Engineer: What surface does the binder cover on this winged helix-turn-helix transcriptional regulator from Actinomycetes?

The target sequence is: MVEPDDLDELLRAVASRHRRRILFEVWRRERGAGELTERLGLAPASVSEHLKVLRKTGLVTMRADGTYRLYRACPERLCRLTELIGETFPAATHDEENRHAPGERLEDE

The starting binder is: DEEEEEEEESERFEKALEIAVILGHLIIDFIKELDEELSELDERFIPNLLKQFRRFIKFFKKNGLFKEFLKIFFEELDD

The predicted pose of the binder on its target:
């Protein structure tokens, strides 16, 4: 079940340097948990937990290949994180002069 | 009323610092190793990251938080 967009959950997921390293390692290609364990130098259980967090937030997807599980980063979810940040923070930036050009509402939101 | 507003502003600043530190780490981690084999979404991801990071830096400079941001960010950069 895919969780709804939750900025705090996405932020928490990417706050870990290890989870960011996993995202980078599976950005351009699928990798298995064993390969990630070797590349990161972490305990297998730790990598498994990181992958669970990343999957729960949709930042990583998993594909079964027989008995192996292959993981890949989801660039669309990372883009969504930046969009949520833009919609939320820094909130309510008000200009005293308050004269807005037509494009000030950011047509590409 | 004044105390509630001041407390909410302090919580907003702390959250903004947290987000900006995360944005900075994402920029460093991904930009250093990216190459020409980016997907269409990658082309949107990096510019959006930089856009949001610039917004936060301007916000910090306006509110006197830039020095605090730098201190936190560089402390969290170490491996």

Analyst: It covers a mostly helical face. Target Leu11, Ile85 and Phe89 form a hydrophobic patch, with Asp8 at its edge, and the surface continues past Arg20, Phe24 and Leu78 to Trp27 and Arg28 in a loop. The binder lays two helices across it. All structures and outcomes here are computed predictions, untested by experiment. Each mutant is compared with the parent sequence, meaning the best binder so far.

Engineer: What happens with Lys15Ser in binder helix 1, plus Leu41Phe, Gln52Leu and Arg55Ala in helix 2?

Analyst: This mutant underperforms badly in silico, with no reliable placement on the target. In the parent, Lys15 forms a salt bridge with target Asp8, Arg55 hydrogen-bonds to the backbone of target Phe89, Gln52 rests on target Ile85 and Leu41 grazes target Pro75. Losing polar anchors may matter, but no single mutation can be blamed.

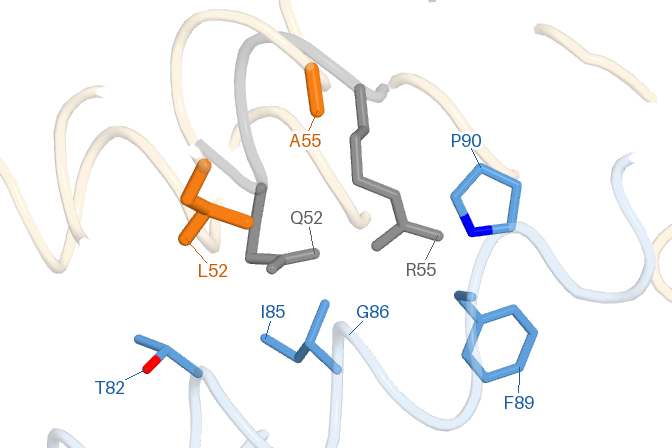
Gln52Leu and Arg55Ala are overlaid on the parent pose, with old side chains gray, new ones orange and target residues, including Ile85 and Phe89, blue. In every panel, a dashed line is a polar contact in that particular model; the description keeps to bonds found in a majority of the models.

Engineer: And Ile19Trp in helix 1 with Gln52Lys?

Analyst: The pair also underperforms by a wide margin, and no dependable pose emerges. Binder Ile19 normally nestles among target Leu11, Ile85 and Phe89. Tryptophan may be too bulky there, although the lysine also puts a charge beside target Ile85.

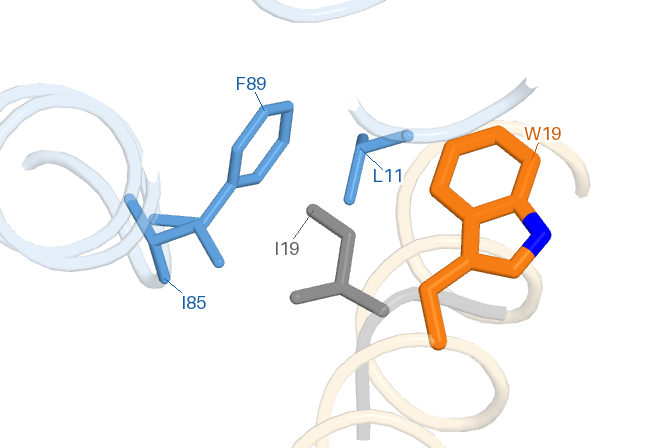
Ile19Trp is overlaid on the parent pose near target Leu11, Ile85 and Phe89.

Engineer: How about Glu37Asn and Ser39Thr in the loop between the helices, with Asp42Glu and Arg55Ser in helix 2?

Analyst: This one outperforms the parent sequence in silico and replaces it. Binder positions 37 and 39 had no stable contacts; now Asn37 makes a backbone hydrogen bond with target Arg28, which Thr39 brushes. Glu42 keeps the aspartate's hydrogen bond to target Trp27 and, probably through its longer reach, adds a salt bridge to Arg28. Ser55 trades the arginine's contacts with target Phe89 and Pro90 for Thr93, and binder Gln52 gains a hydrogen bond to the backbone of target Thr82. The credit belongs to the set.

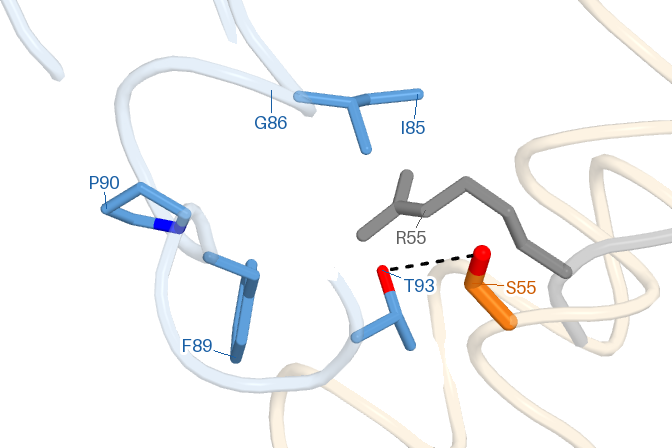
Arg55Ser is shown with target Phe89, Pro90 and Thr93.

Engineer: What do Asp29Ile and Phe30Trp do in helix 1?

Analyst: Together they underperform in silico. Binder Ile29 still lies against target Arg20 and Phe24, but cannot form the aspartate's salt bridge with Arg20. Trp30 keeps the phenylalanine's contacts with target Trp27 and Leu78 but loses Phe24. Either loss could be responsible.

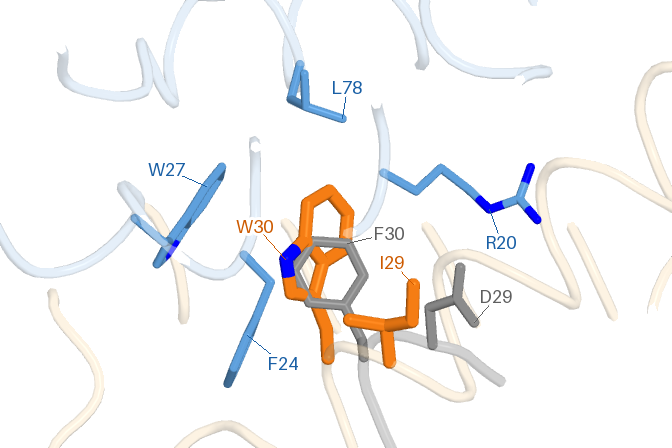
Asp29Ile and Phe30Trp are shown with target Arg20, Phe24, Trp27 and Leu78.

Engineer: Suppose it is Phe30Ile, along with Glu42Asp?

Analyst: The mutant underperforms the parent sequence. Binder Ile30 retains target Phe24 but lets go of Trp27 and Leu78. Asp42 makes no lasting contact, where glutamate held target Trp27 and Arg28. Aspartate did reach Trp27 in the starting binder, so its reach seems to depend on its surroundings.

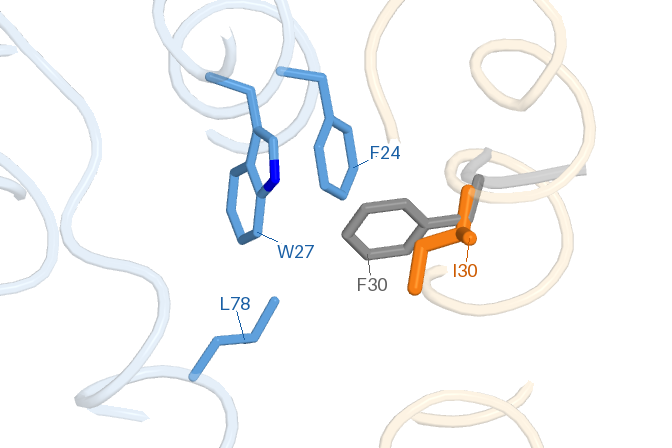
Phe30Ile is shown with target Phe24, Trp27 and Leu78.

Engineer: What about Thr39Val with Gln52Arg?

Analyst: That combination underperforms in silico, and the binder shifts position. Arg52 only skims target Thr82, Ile85 and Gly86, whereas glutamine sat against the first two and hydrogen-bonded to the Thr82 backbone. Val39 loses the threonine's faint touch on target Arg28, and binder Phe30 leaves target Phe24 and Leu78. A compact amide plausibly fits position 52 better than a long charged chain.

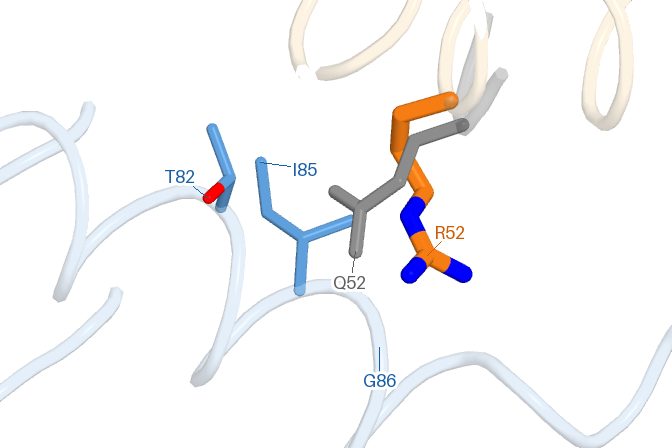
Gln52Arg is shown with target Thr82, Ile85 and Gly86.

Engineer: How does the binder fare with Thr39Gly, Leu41Ile, Ser55Asn and Phe59Thr?

Analyst: It underperforms severely, with no trustworthy pose. In the parent, helix 2 rests Leu41 on target Pro75, Ser55 on Thr93 and Phe59 on Ala92. Glycine may loosen the loop, and threonine offers less nonpolar surface than phenylalanine, but these effects cannot be separated.

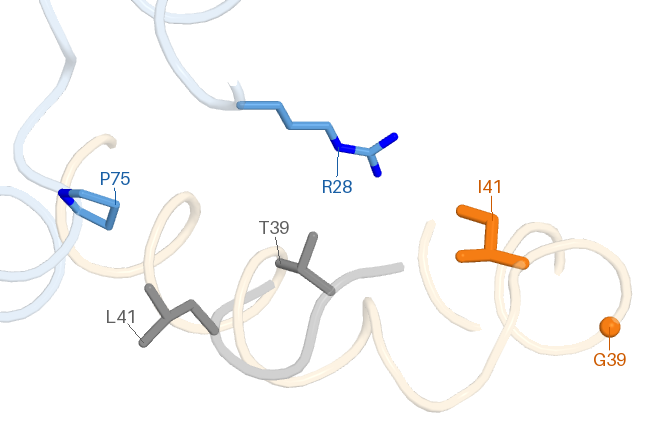
Leu41Ile and Thr39Gly are overlaid on the parent pose near target Arg28 and Pro75.

Engineer: And Phe30Met, with Asp79Gln at the binder's C-terminus?

Analyst: The mutant outperforms in silico and becomes the parent sequence. Binder Gln79 makes a backbone hydrogen bond with target Arg17, which the aspartate only grazed. Met30 keeps target Phe24 and gives up Trp27 and Leu78, just as isoleucine did, so those contacts alone do not decide the outcome. Binder Leu26 now reaches target Leu78, and Leu41 adds target Glu76 and Cys79. Flexible methionine may let its neighbours settle, though neither mutation is tested alone.

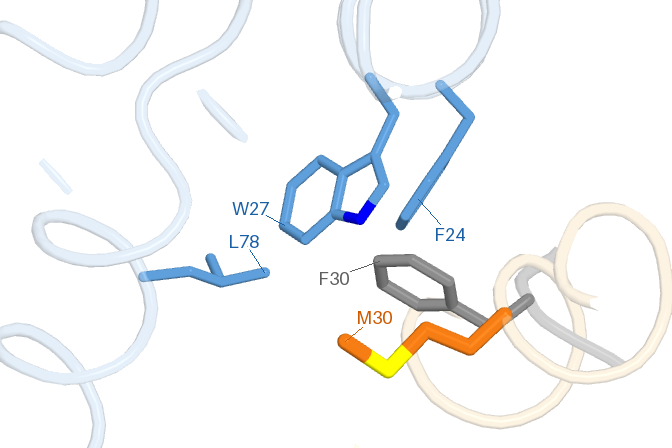
Phe30Met is shown with target Phe24, Trp27 and Leu78.

Engineer: What comes of Lys15Tyr, His25Tyr, Leu41His and Phe59Lys?

Analyst: They underperform heavily, leaving the binder's placement unresolved. Tyr15 cannot keep the salt bridge to target Asp8, and Tyr25 puts a larger ring where histidine met target Arg20. Polar side chains also replace binder Leu41, by target Pro75, and Phe59, by target Ala92. Any of these could contribute.

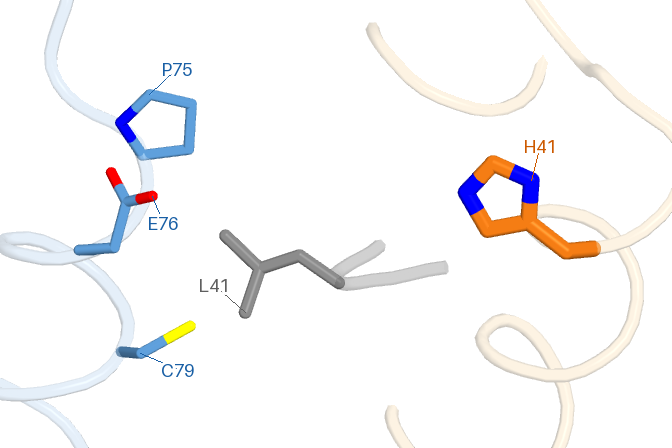
Leu41His is overlaid on the parent pose near target Pro75, Glu76 and Cys79.

Engineer: What about Ile27Arg in helix 1 and Leu34Phe in the loop?

Analyst: In silico the pair underperforms by a long way and yields no credible pose. Binder Leu34 lay against target Trp27, where a ring might crowd it. Binder Ile27 has no regular target contact, so any harm from arginine may come through the binder's own packing.

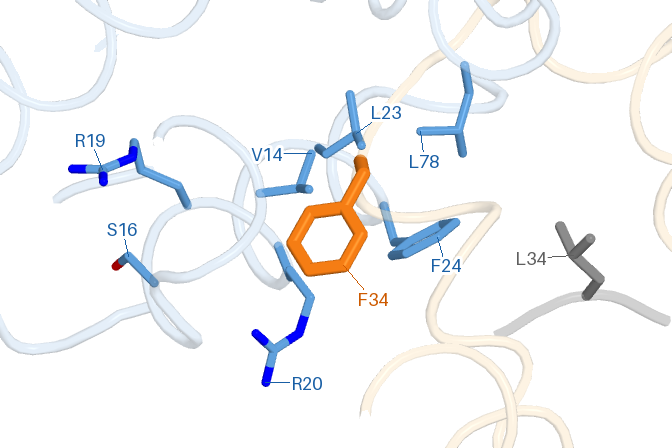
Leu34Phe is overlaid on the parent pose, with target Arg20, Phe24 and Leu78 among the residues drawn.

Engineer: And Ile19Val, Leu26Glu, Leu34Ala and Glu42Pro together?

Analyst: This mutant underperforms drastically, with no convincing pose. Binder Leu26 covered target Val14, Arg20, Phe24 and Leu78, a largely greasy site that should suit glutamate poorly. Val19 and Ala34 shrink side chains that met the hydrophobic patch and target Trp27, respectively. Pro42 cannot make the glutamate's bonds to target Trp27 and Arg28. The cause remains open.

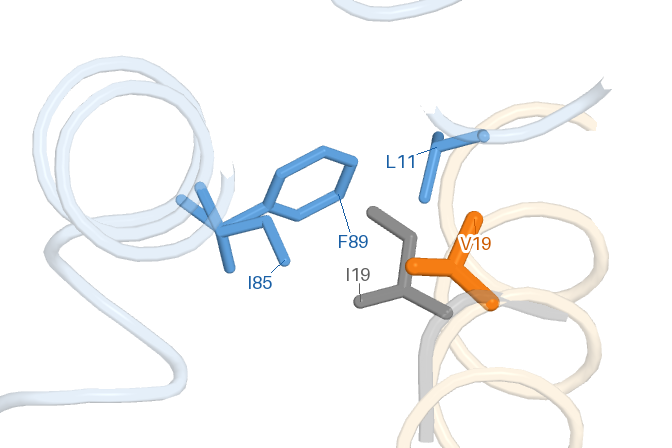
Ile19Val is overlaid on the parent pose near target Leu11, Ile85 and Phe89.

Engineer: What do Ala16Met and His25Leu do in helix 1?

Analyst: They outperform in silico, and both carry forward into the parent sequence. The partners stay the same: binder position 16 meets target Phe89, and position 25 meets target Arg20. The contacts therefore do not explain the gain. Methionine may cover more of the ring, and leucine may suit the nonpolar stem of the arginine.

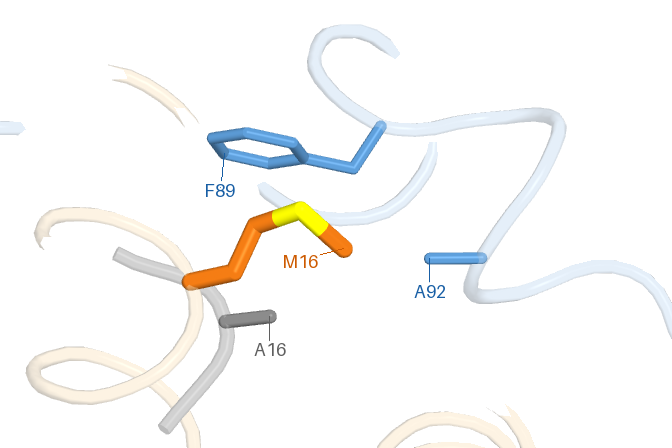
Ala16Met is shown with target Phe89 and Ala92.

Engineer: How about Lys15Ile, with Lys62Gln in helix 2?

Analyst: The result underperforms the parent sequence. Binder Ile15 still touches target Phe89 but loses the salt bridge to Asp8. Gln62 drops a marginal contact with target Glu109, and binder Leu49 comes off target Thr82. The salt bridge is the likelier cause, since lysine offers both a stem for the ring and a charge for the aspartate.

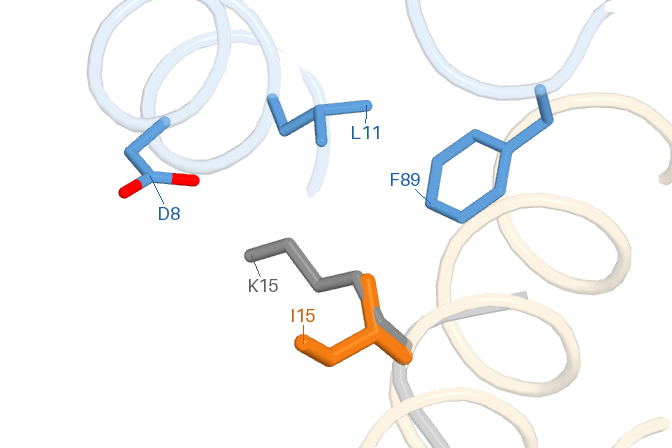
Lys15Ile is shown with target Asp8, Leu11 and Phe89.

Engineer: What if Ile27Arg is paired with Asn48Gln in helix 2?

Analyst: That mutant greatly underperforms in silico, and no firm pose is found. Neither binder residue had a persistent target contact, so lost contacts offer no explanation. Both mutants carrying Ile27Arg fare this way, which casts suspicion on the arginine.

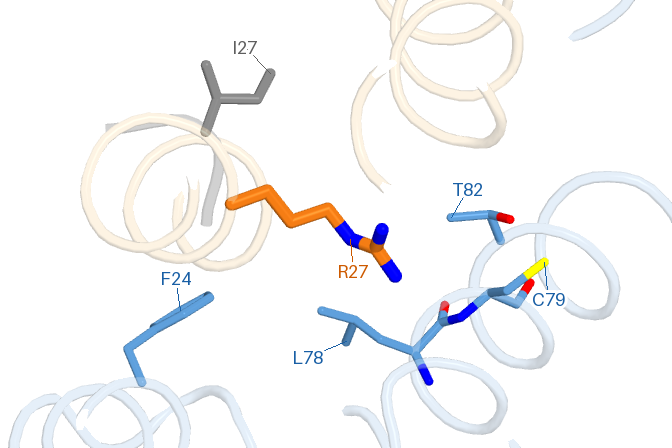
Ile27Arg is overlaid on the parent pose near target Phe24, Leu78, Cys79 and Thr82.

Engineer: And Asn48Gln with Leu41Ile?

Analyst: It roughly matches the parent sequence in silico and is not kept. Binder Ile41 meets target Pro75 and Glu76 as leucine did, and Gln48 brushes target Thr82. Binder Asp35 gains a salt bridge to target Arg28, while Leu26 loses target Leu78 and Phe59 loses target Ala92. Since Asn48Gln is tolerated here, Ile27Arg probably drove the previous result.

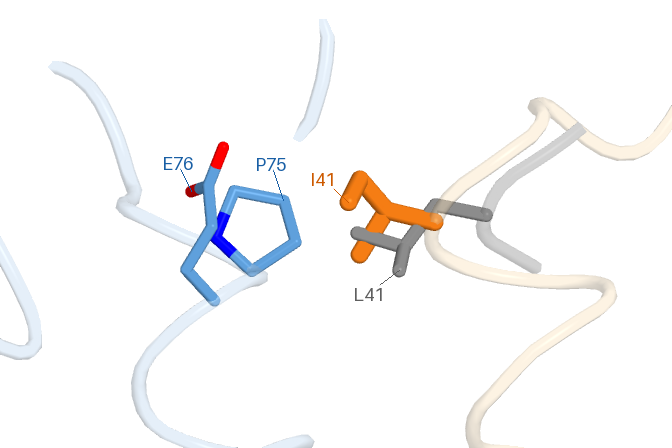
Leu41Ile is shown with target Pro75 and Glu76.

Engineer: What happens with Leu25Asp and Phe59Leu?

Analyst: The mutant underperforms sharply and has no reliable pose. Binder Leu25 lay along target Arg20, and Phe59 against target Ala92. Aspartate might seem a natural partner for arginine, but it sacrifices nonpolar surface and is a poor helix former. The smaller residue at 59 could also be responsible.

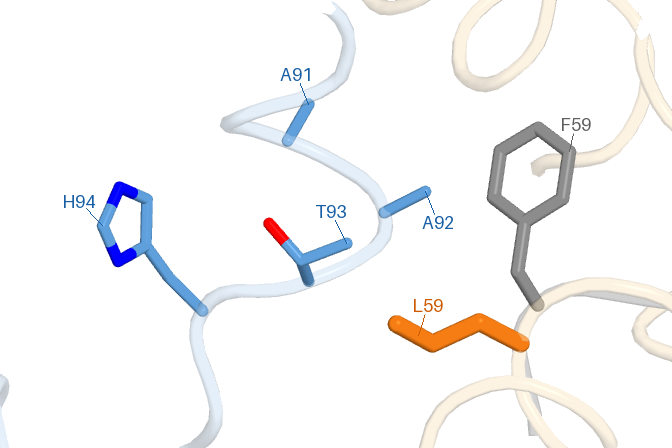
Phe59Leu is overlaid on the parent pose near target Ala92 and Thr93.

Engineer: And Ile19Gln with Leu41Phe?

Analyst: These underperform in silico. Binder Gln19 keeps target Leu11 and Ile85 but loses Phe89, and a polar amide probably suits that patch poorly. Phe41 keeps target Pro75 and exchanges Glu76 for Trp27. Contacts change elsewhere too, with binder Ile22 leaving target Ala15, Leu34 leaving target Trp27 and Met30 reaching it.

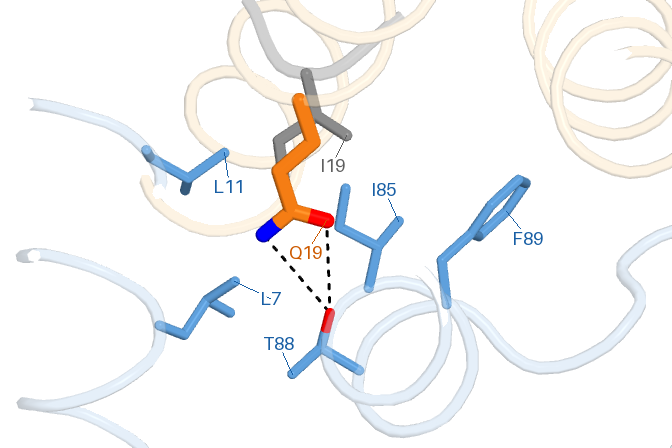
Ile19Gln is shown with target Leu11, Ile85 and Phe89.

Engineer: What about Leu25Ile, Asp29Ser, Leu34Ala and Lys62Glu?

Analyst: The set underperforms by a large margin, with the pose left uncertain. Ser29 removes the charge that paired with target Arg20, and Ile25 reshapes another contact with that arginine. Ala34 cuts back the side chain on target Trp27, while Glu62 could repel target Glu109, which lysine grazed. The blame cannot be assigned.

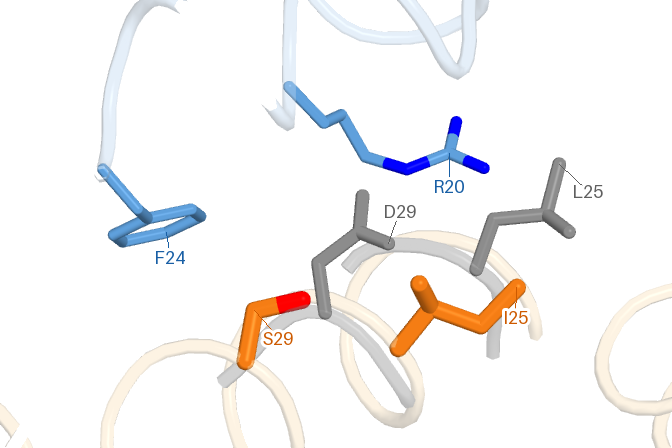
Asp29Ser and Leu25Ile are shown with target Arg20 and Phe24.

Engineer: And Leu25Val with Asp29Asn?

Analyst: This pair underperforms the parent sequence in silico. Binder Val25 still meets target Arg20, but Asn29 keeps only target Phe24, and Arg20 pairs with binder Glu76 instead. Binder Leu26 also loses target Val14. Asparagine is close to aspartate in shape, which points to the missing charge, though valine's lower helix propensity may contribute.

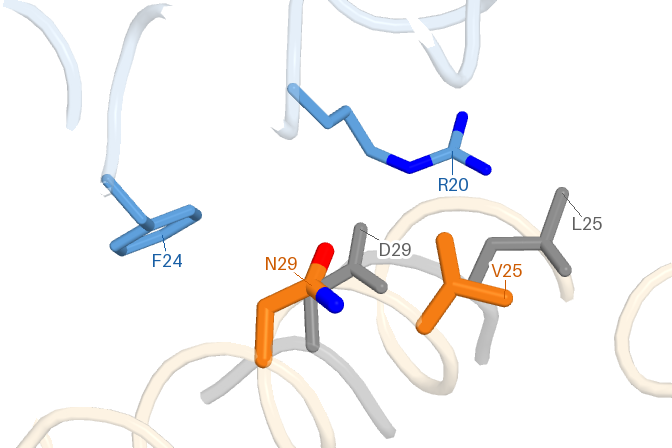
Asp29Asn and Leu25Val are shown with target Arg20 and Phe24.

Engineer: Which design comes out best overall?

Analyst: The one carrying Ala16Met, His25Leu, Phe30Met, Glu37Asn, Ser39Thr, Asp42Glu, Arg55Ser and Asp79Gln. It far outperforms the starting binder in silico, and its interface is predicted with confidence.

Its sequence is: DEEEEEEEESERFEKMLEIAVILGLLIIDMIKELDENLTELEERFIPNLLKQFRSFIKFFKKNGLFKEFLKIFFEELDQ

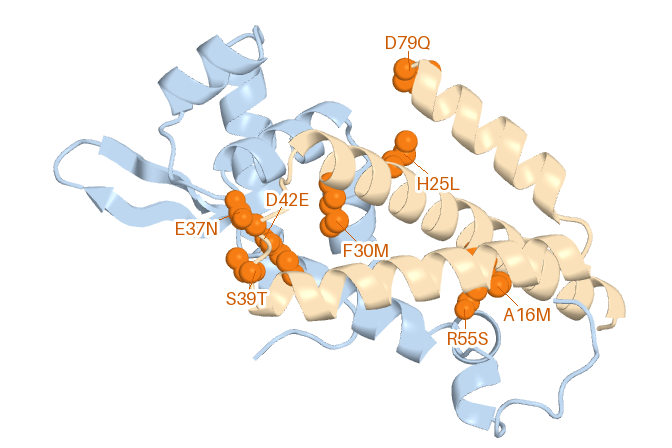
The whole final complex shows the target in pale blue and the binder in pale orange, with side chains that differ from the start as orange spheres.

Engineer: So what does this target want from a binder?

Analyst: The predictions favor a nonpolar centre bordered by matched polar groups. Binder Ile19, Met16 and Phe56 cover the patch around target Phe89, with Ile22 and Leu23 alongside. Leu26 and Met30 meet target Phe24, Leu25 lies along target Arg20, and Leu34 meets target Trp27. On helix 2, Leu41, Phe45, Leu49 and Phe59 supply nonpolar contacts from target Pro75 to Ala92, and isoleucine appears acceptable at 41.

At the edges, they favor binder Lys15 for target Asp8, Asp29 for target Arg20, Glu42 for target Trp27 and Arg28, and Gln52 for the backbone of target Thr82. They argue against removing those charges, placing a bulky or polar residue at binder position 19, or putting a positive charge at 27 or 52. Because every mutant combines mutations, each preference for a single position remains an inference.